The target is a YkgJ family cysteine cluster protein from Candidatus Bathyarchaeota archaeon.

Target sequence: MDTTEMLFVPWQRIADWKCTACGLCCRAYSVVLNFQEWLNIVKNYGVDKTVSGLDKLFIKRRSDGSCIFLYKFSNMYLCGIQHMKPKACKLWPFKVLSKPKFGYADEAVYRYRGNKLYVYADPMCPGIRYGKPTYEFANSTLREFVEIALGVRRAQYKTTADLGFLQLNVPFRF

Starting minibinder: NEEEELSKEEQFEELLEILEKMKEKLKFKDLKRAMSIFINEVKSLIEKYGDNIPDDKMVFKAAKELKRLNIIIKADQ

Here is the predicted structure of the unmutated complex.
Amino acid sequence: MDTTEMLFVPWQRIADWKCTACGLCCRAYSVVLNFQEWLNIVKNYGVDKTVSGLDKLFIKRRSDGSCIFLYKFSNMYLCGIQHMKPKACKLWPFKVLSKPKFGYADEAVYRYRGNKLYVYADPMCPGIRYGKPTYEFANSTLREFVEIALGVRRAQYKTTADLGFLQLNVPFRF
Amino acid sequence: NEEEELSKEEQFEELLEILEKMKEKLKFKDLKRAMSIFINEVKSLIEKYGDNIPDDKMVFKAAKELKRLNIIIKADQ
């Protein structure tokens, strides 16, 4: 990764992807909320966990820039609202676009049920393994990201961390 | 097992529930009255528009007011 000059990598250069619970996505971006997502956060955690900008609603960030819901357990960075994760967070590190905004169109094109899309990944994510796409990545993992982006899927199975979380029974604290 | 999407009208009804709870926590009579006026404004939008509420102004106004009131409520505790 150390000499990459691409802003975003077309998906056909990616062998597979797996969340490593590194927490970079929770530190790198302000999370934009739609109205229903904002209501759910306010109702369950209080309005002080949110910030309104000029024309957007966001999750509050701590003074160090990290998401207010990010927490460290053992050596993993975890989301304290995993059960109600915003759509923006479900999609990272991938971008699913209708136009080849970041170039390399022939390597970014992804066809889904008659839709011609262009899929890229943020190279900051350490869960990316570069190479020719595996069958499972192209047809299962990335398909799930595409379906979430298009609104035909909300549940995550392949596009989230595989944590032994249920075995630890760890309470969330904010 | 995904949370069902709420209609626009249902989203604003949930907003009203939040606003009513915040009003109950206010100590100052003038703030309670101002909050009641705002709550009635939201109710009027729901009655007039239903699922067609133009939500861009009211959503951001509500977010701003709830943030301010939360600061006041916390300072009084």

All structures and binding outcomes here are computed predictions, not measurements.

## Step 1

Binder E5 grazes target Q36 and R154, while binder F60 rests against target D55, K56 and L57. Is E5K+F60L predicted to be affinity-enhancing, affinity-reducing or affinity-neutral?

Result: Affinity-neutral in the prediction, so the starting design remains the baseline. K5 only brushes target Q36, and L60 covers the same patch as F60, which may explain the similar outcome.

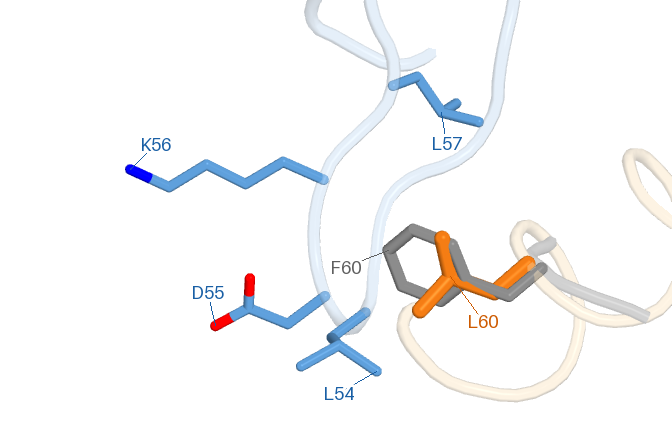
F60L beside target D55, K56 and L57, with the old side chain gray, the new one orange and target residues blue. These views use one predicted model apiece and draw its polar contacts as dashes; the text goes by what most predictions agree on, which may be fewer bonds.

## Step 2

Binder V59, in helix 3, sits against target F35. Could you say whether V59L improves predicted affinity?

Result: No, predicted affinity drops sharply, and the baseline stays. No reliable bound arrangement emerges. The fit against target F35 may be too tight for the longer leucine.

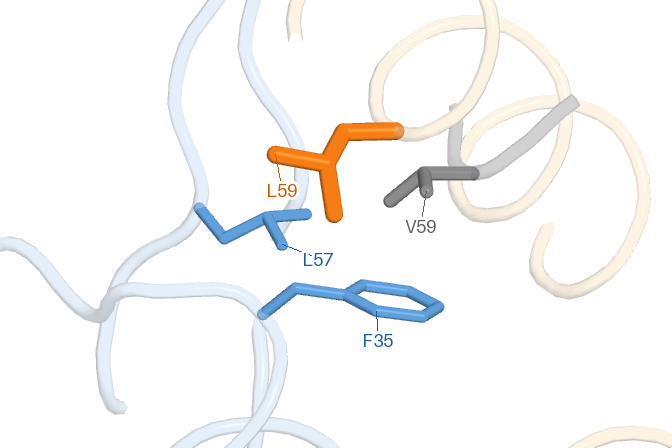
V59L near target F35 and L57.

## Step 3

Binder L66, in helix 3, lies against target W38 and V47. Can L66F be regarded as beneficial for modelled engagement of the target?

Result: No, it is predicted to be highly detrimental and is discarded. The binder's placement becomes uncertain. A rigid ring probably fits this hydrophobic spot less well than leucine.

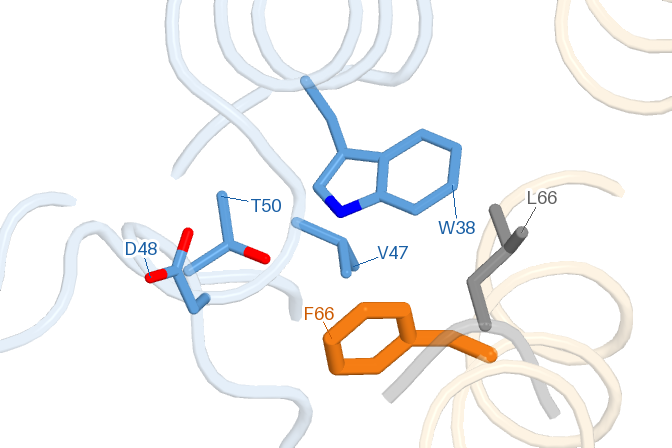
L66F overlaid on the earlier pose, near target W38 and V47.

## Step 4

Binder loop residue L6 touches target Q36 and hydrogen-bonds to it through the backbone; binder I18 meets target V42. Plainly, does L6N+I18Y help or harm predicted binding?

Result: It harms predicted binding, and neither edit is kept. N6 hydrogen-bonds to target Q36, and Y18 contacts target V42 and K43. Binder E14 gains contacts with target Q36 and L39, but binder E4 loses its bond to the former and Q11 its packing on the latter. This rearrangement may cost more than it returns.

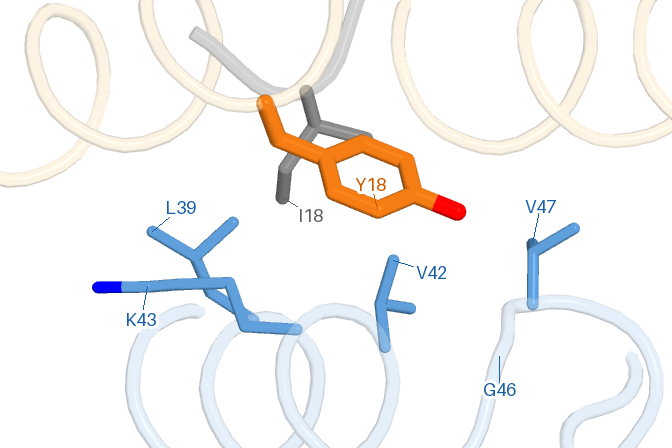
I18Y near target V42 and K43.

## Step 5

Binder L6 holds target Q36, and binder A63 sits against target W38. Suppose L6R+A63I were present: would you expect a poorer binder?

Result: Yes, a far poorer one by prediction, so the baseline stands. There is no dependable pose to inspect. Arginine could disturb the loop, or branched isoleucine could crowd target W38.

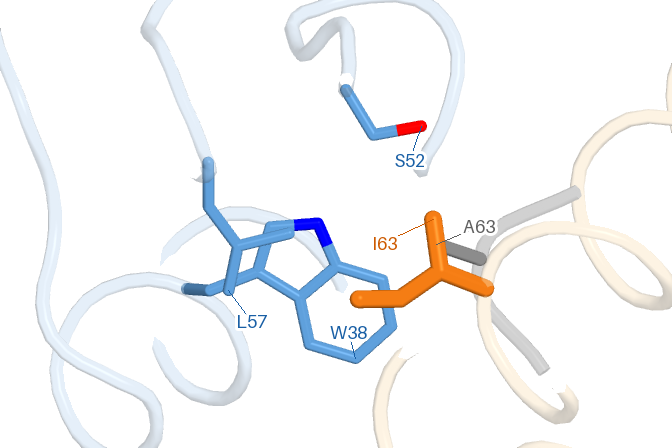
A63I near target W38, S52 and L57.

## Step 6

The backbone of binder E4 hydrogen-bonds to target Q36, and binder K67 bonds to the backbone of target T50. Weaker or stronger in prediction: the binder with E4I+K67Y?

Result: Neither; predicted binding is similar, and the baseline holds. I4 keeps the backbone bond. Y67 spreads over target V47, T50, V51 and S52, hydrogen-bonding along the T50–S52 strand. The contacts do not explain the lack of gain.

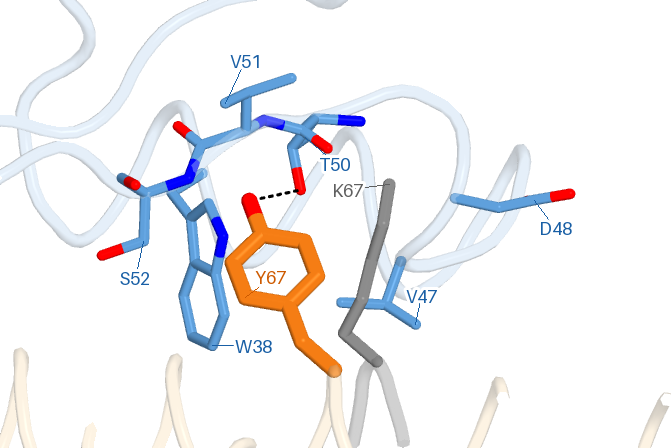
K67Y beside target V47, T50, V51 and S52.

## Step 7

Binder E2 forms a salt bridge with target K90 and touches target A155; binder E5 skims target Q36 and R154. How would you categorise E2M+E5F: predicted to enhance affinity, reduce it or be neutral?

Result: Affinity-neutral as modelled, and not adopted. M2 makes no lasting contact, while F5 leans on target R154. New packing may offset the lost salt bridge.

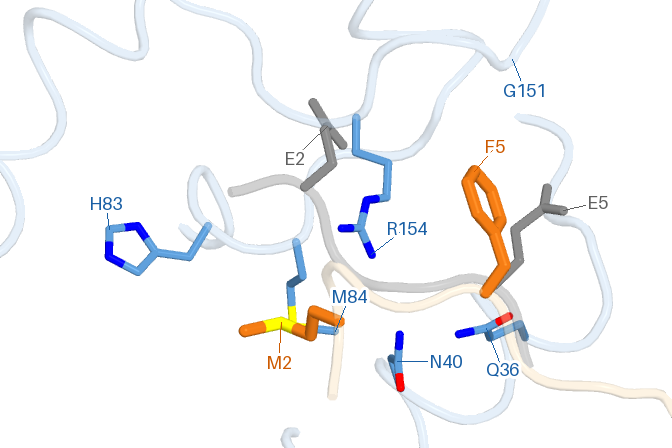
E2M+E5F near target Q36, M84 and R154, with the old binder overlaid on the new pose.

## Step 8

Binder E5 hardly reaches target Q36 and R154, and binder F60 covers target D55, K56 and L57. Could you tell me whether E5P+F60M improves computed affinity?

Result: Yes, computed affinity improves, and this becomes the baseline. P5 rests on target R154, while M60 retains the phenylalanine's partners. Proline may steady the loop, or flexible methionine may fit better; neither edit is tested alone.

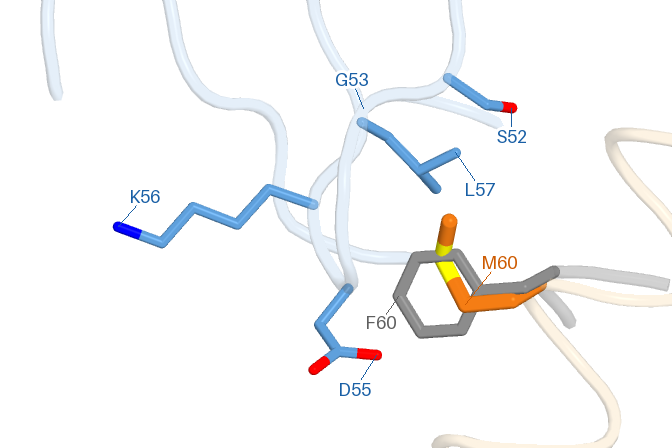
F60M beside target D55, K56 and L57.

## Step 9

Binder M22, in helix 1, has no consistent target contact. Can M22Y be considered beneficial for predicted engagement?

Result: Yes, it is predicted to be beneficial and joins the baseline. Y22 lies against target V47 and hydrogen-bonds to its backbone. Binder K67 also gains contact with that valine, while binder Q11 slips off target Q36. Tyrosine probably extends the interface by offering both a ring for packing and a hydroxyl for bonding.

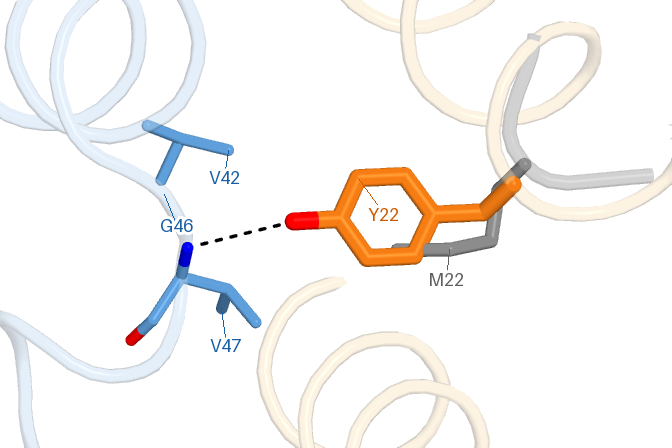
M22Y near target V42, G46 and V47.

## Step 10

Binder M60 contacts target D55, K56 and L57, and binder A63 meets target W38. Put plainly, is M60F+A63L expected to help or harm binding?

Result: It greatly harms predicted binding, so the baseline is unchanged. Of its patch, F60 keeps only target D55. L63 still meets target W38, but binder E2 loses its salt bridge to target K90. Since F60 covers the whole patch in the starting design, leucine may be displacing helix 3.

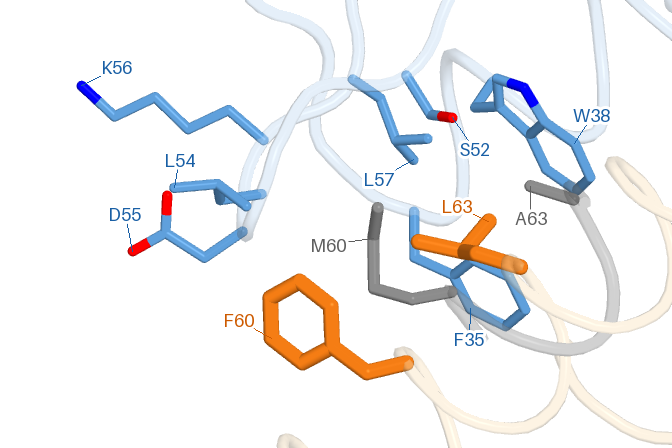
M60F+A63L near target W38, D55, K56 and L57.

## Step 11

Binder L6 packs and bonds with target Q36, while the binder's own D55 grazes target F35. With L6F+D55I present, would the modelled binder be poorer?

Result: Yes, predicted binding is poorer, and both edits are dropped. F6 touches target Q36 but loses the backbone bond. I55 settles against target F35, binder Q11 bonds to target Q36, and binder V59 reaches target W38. The loosened loop may outweigh these gains.

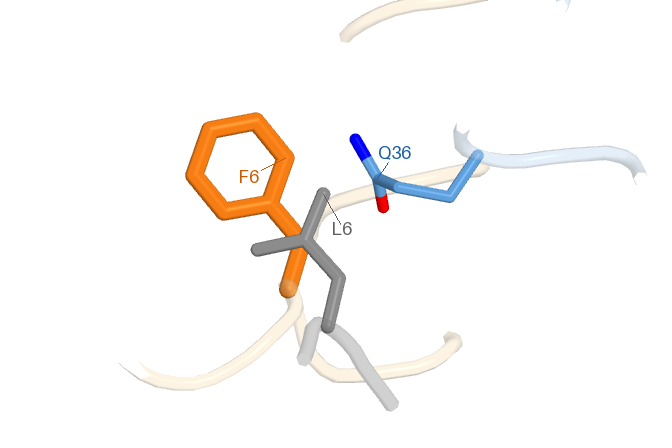
L6F beside target Q36.

## Step 12

Binder E2 pairs with target K90 and now touches target R154; binder D55 skims target F35. Is predicted binding weaker or stronger with E2P+D55E?

Result: Stronger, as predicted binding goes, and both edits enter the baseline. P2 contacts target M84, and its backbone hydrogen-bonds to target Q36 and N40. Binder E3 takes over the salt bridge to target K90, and binder Q11 regains target Q36. E55 remains marginal, so a reseated loop is the likelier cause, though the edits are not separated.

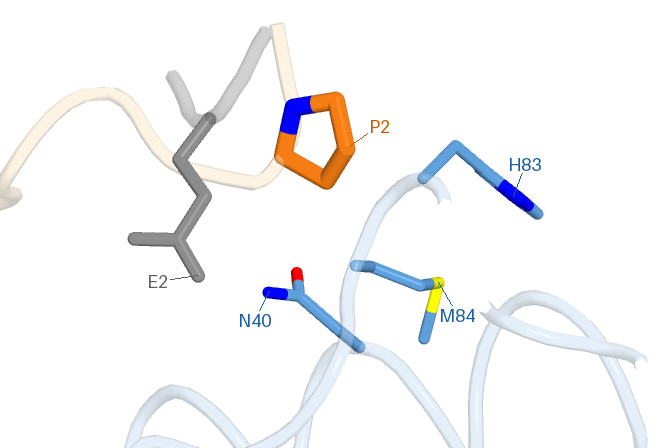
E2P near target N40, H83 and M84, with the old binder overlaid on the new pose.

## Step 13

Binder E14 forms a salt bridge with target K43, and binder Y22 packs and bonds with target V47. Which prediction fits E14K+Y22A: affinity-enhancing, affinity-reducing or affinity-neutral?

Result: Strongly affinity-reducing in the prediction, so the baseline stays. No trustworthy pose emerges. Lysine may repel target K43, while alanine lacks the tyrosine's ring and hydroxyl.

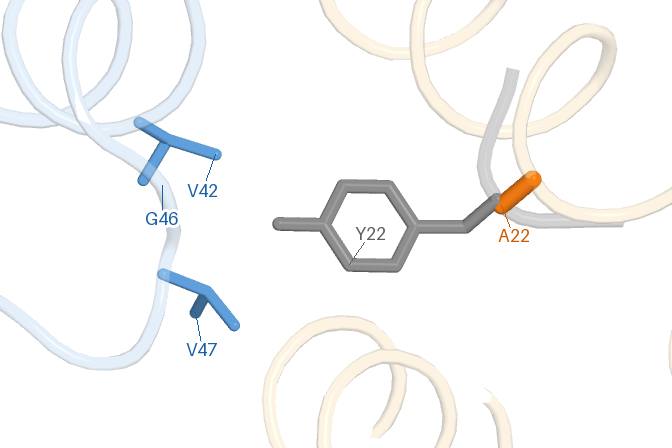
Y22A overlaid on the earlier pose, near target V42, G46 and V47.

## Step 14

Binder E14 pairs with target K43, and binder A63 touches target W38. Would you say E14L+A63H improves predicted affinity?

Result: No, predicted affinity is steady, and the baseline is retained. L14 lies against target L39 and K43, while binder E17 supplies the salt bridge. H63 contacts target W38, V51, S52 and L57 and hydrogen-bonds to target T50. Position 63 can apparently hold a larger residue, perhaps when it is flat and polar.

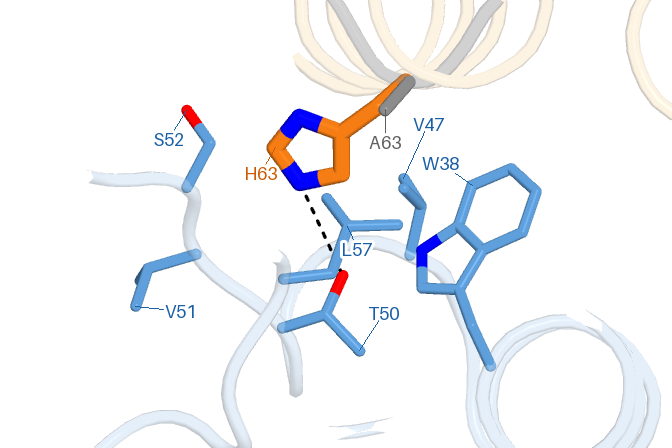
A63H among target W38, T50, V51, S52 and L57.

## Step 15

Binder E14 bridges to target K43, and binder M60 rests on target D55, K56 and L57. Can E14W+M60Y be regarded as beneficial for computed engagement?

Result: No, it is computed to be very detrimental and is set aside. The bound arrangement is unclear. Either bulky ring might crowd the interface, and tryptophan cannot form the salt bridge.

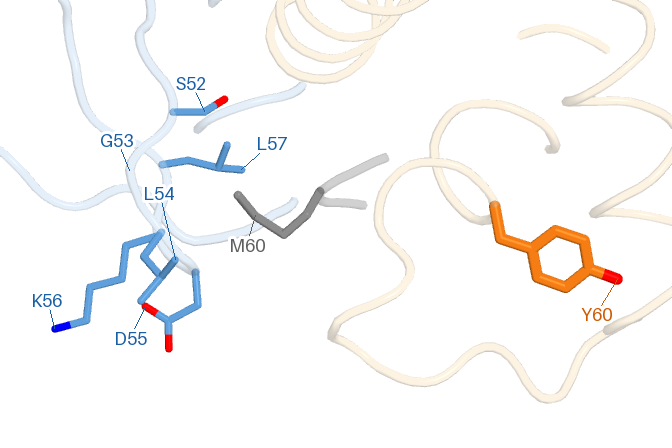
M60Y overlaid on the earlier pose, near target D55, K56 and L57.

## Step 16

Binder E4 bonds through its backbone to target Q36 and now forms a salt bridge with target R154; binder E14 pairs with target K43. In plain terms, does E4A+E14L help or harm modelled binding?

Result: It severely harms modelled binding and is not kept. A4 only grazes target Q36, while L14 meets target L39 and K43. The binder shifts: its P2 loses the bond to target Q36, and its F12 and V59 leave target F35. E14L is tolerated alongside A63H, which suggests a lost loop anchor at position 4, without isolating it.

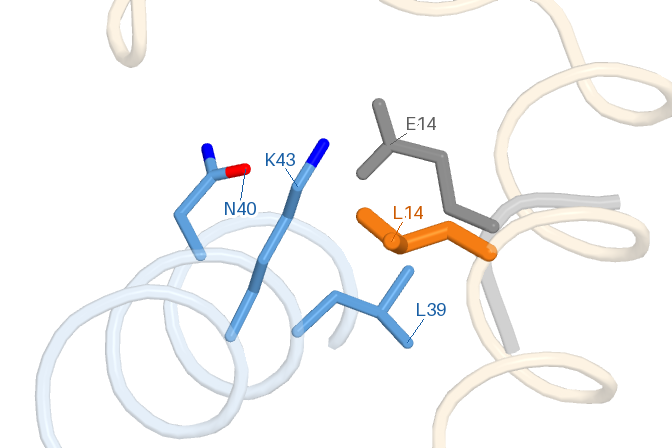
E14L near target L39, N40 and K43.

## The final design

The best design carries E2P+E5P+M22Y+D55E+F60M. It is predicted to bind far better than the start, with a confidently modelled interface.

Final sequence: NPEEPLSKEEQFEELLEILEKYKEKLKFKDLKRAMSIFINEVKSLIEKYGDNIPEDKMVMKAAKELKRLNIIIKADQ

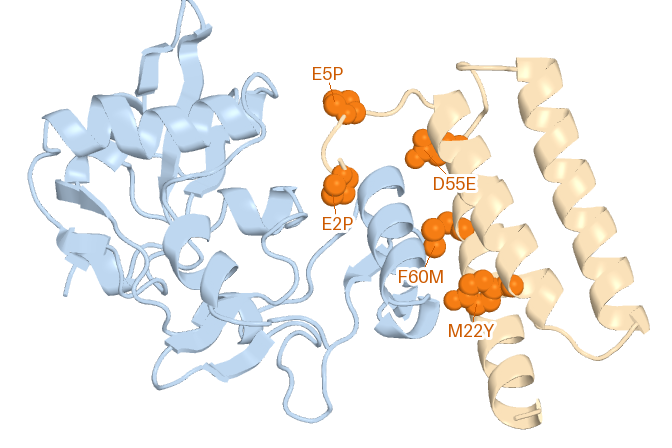
The final complex, with the target pale blue, the binder pale orange and side chains changed from the start as orange spheres.

## What this target wants

The predictions favor a closely fitted hydrophobic face over target F35, W38, L39, V42 and V47, supplied by binder F12, L15, I18, V59, A63 and L66, with Q11 and N70 alongside. Tyrosine at binder position 22, reaching target V47, is the only gain traced to a single edit. Binder M60 suits the target's D55–L57 patch.

They also favor a binder loop whose backbone holds target Q36 at positions 2, 4 and 6; prolines at 2 and 5 each arrive in an improved pair. Around the rim, binder E3, E4, E14 and K74 complement target K90, R154, K43 and D48, respectively.

The predictions argue against V59L and L66F. Less certainly, because the edits come in pairs, they disfavor replacing binder L6, or placing alanine at 4 or 22, isoleucine or leucine at 63, lysine or tryptophan at 14, or tyrosine at 60. Extra bulk and extra contacts alone do not reliably improve predicted binding.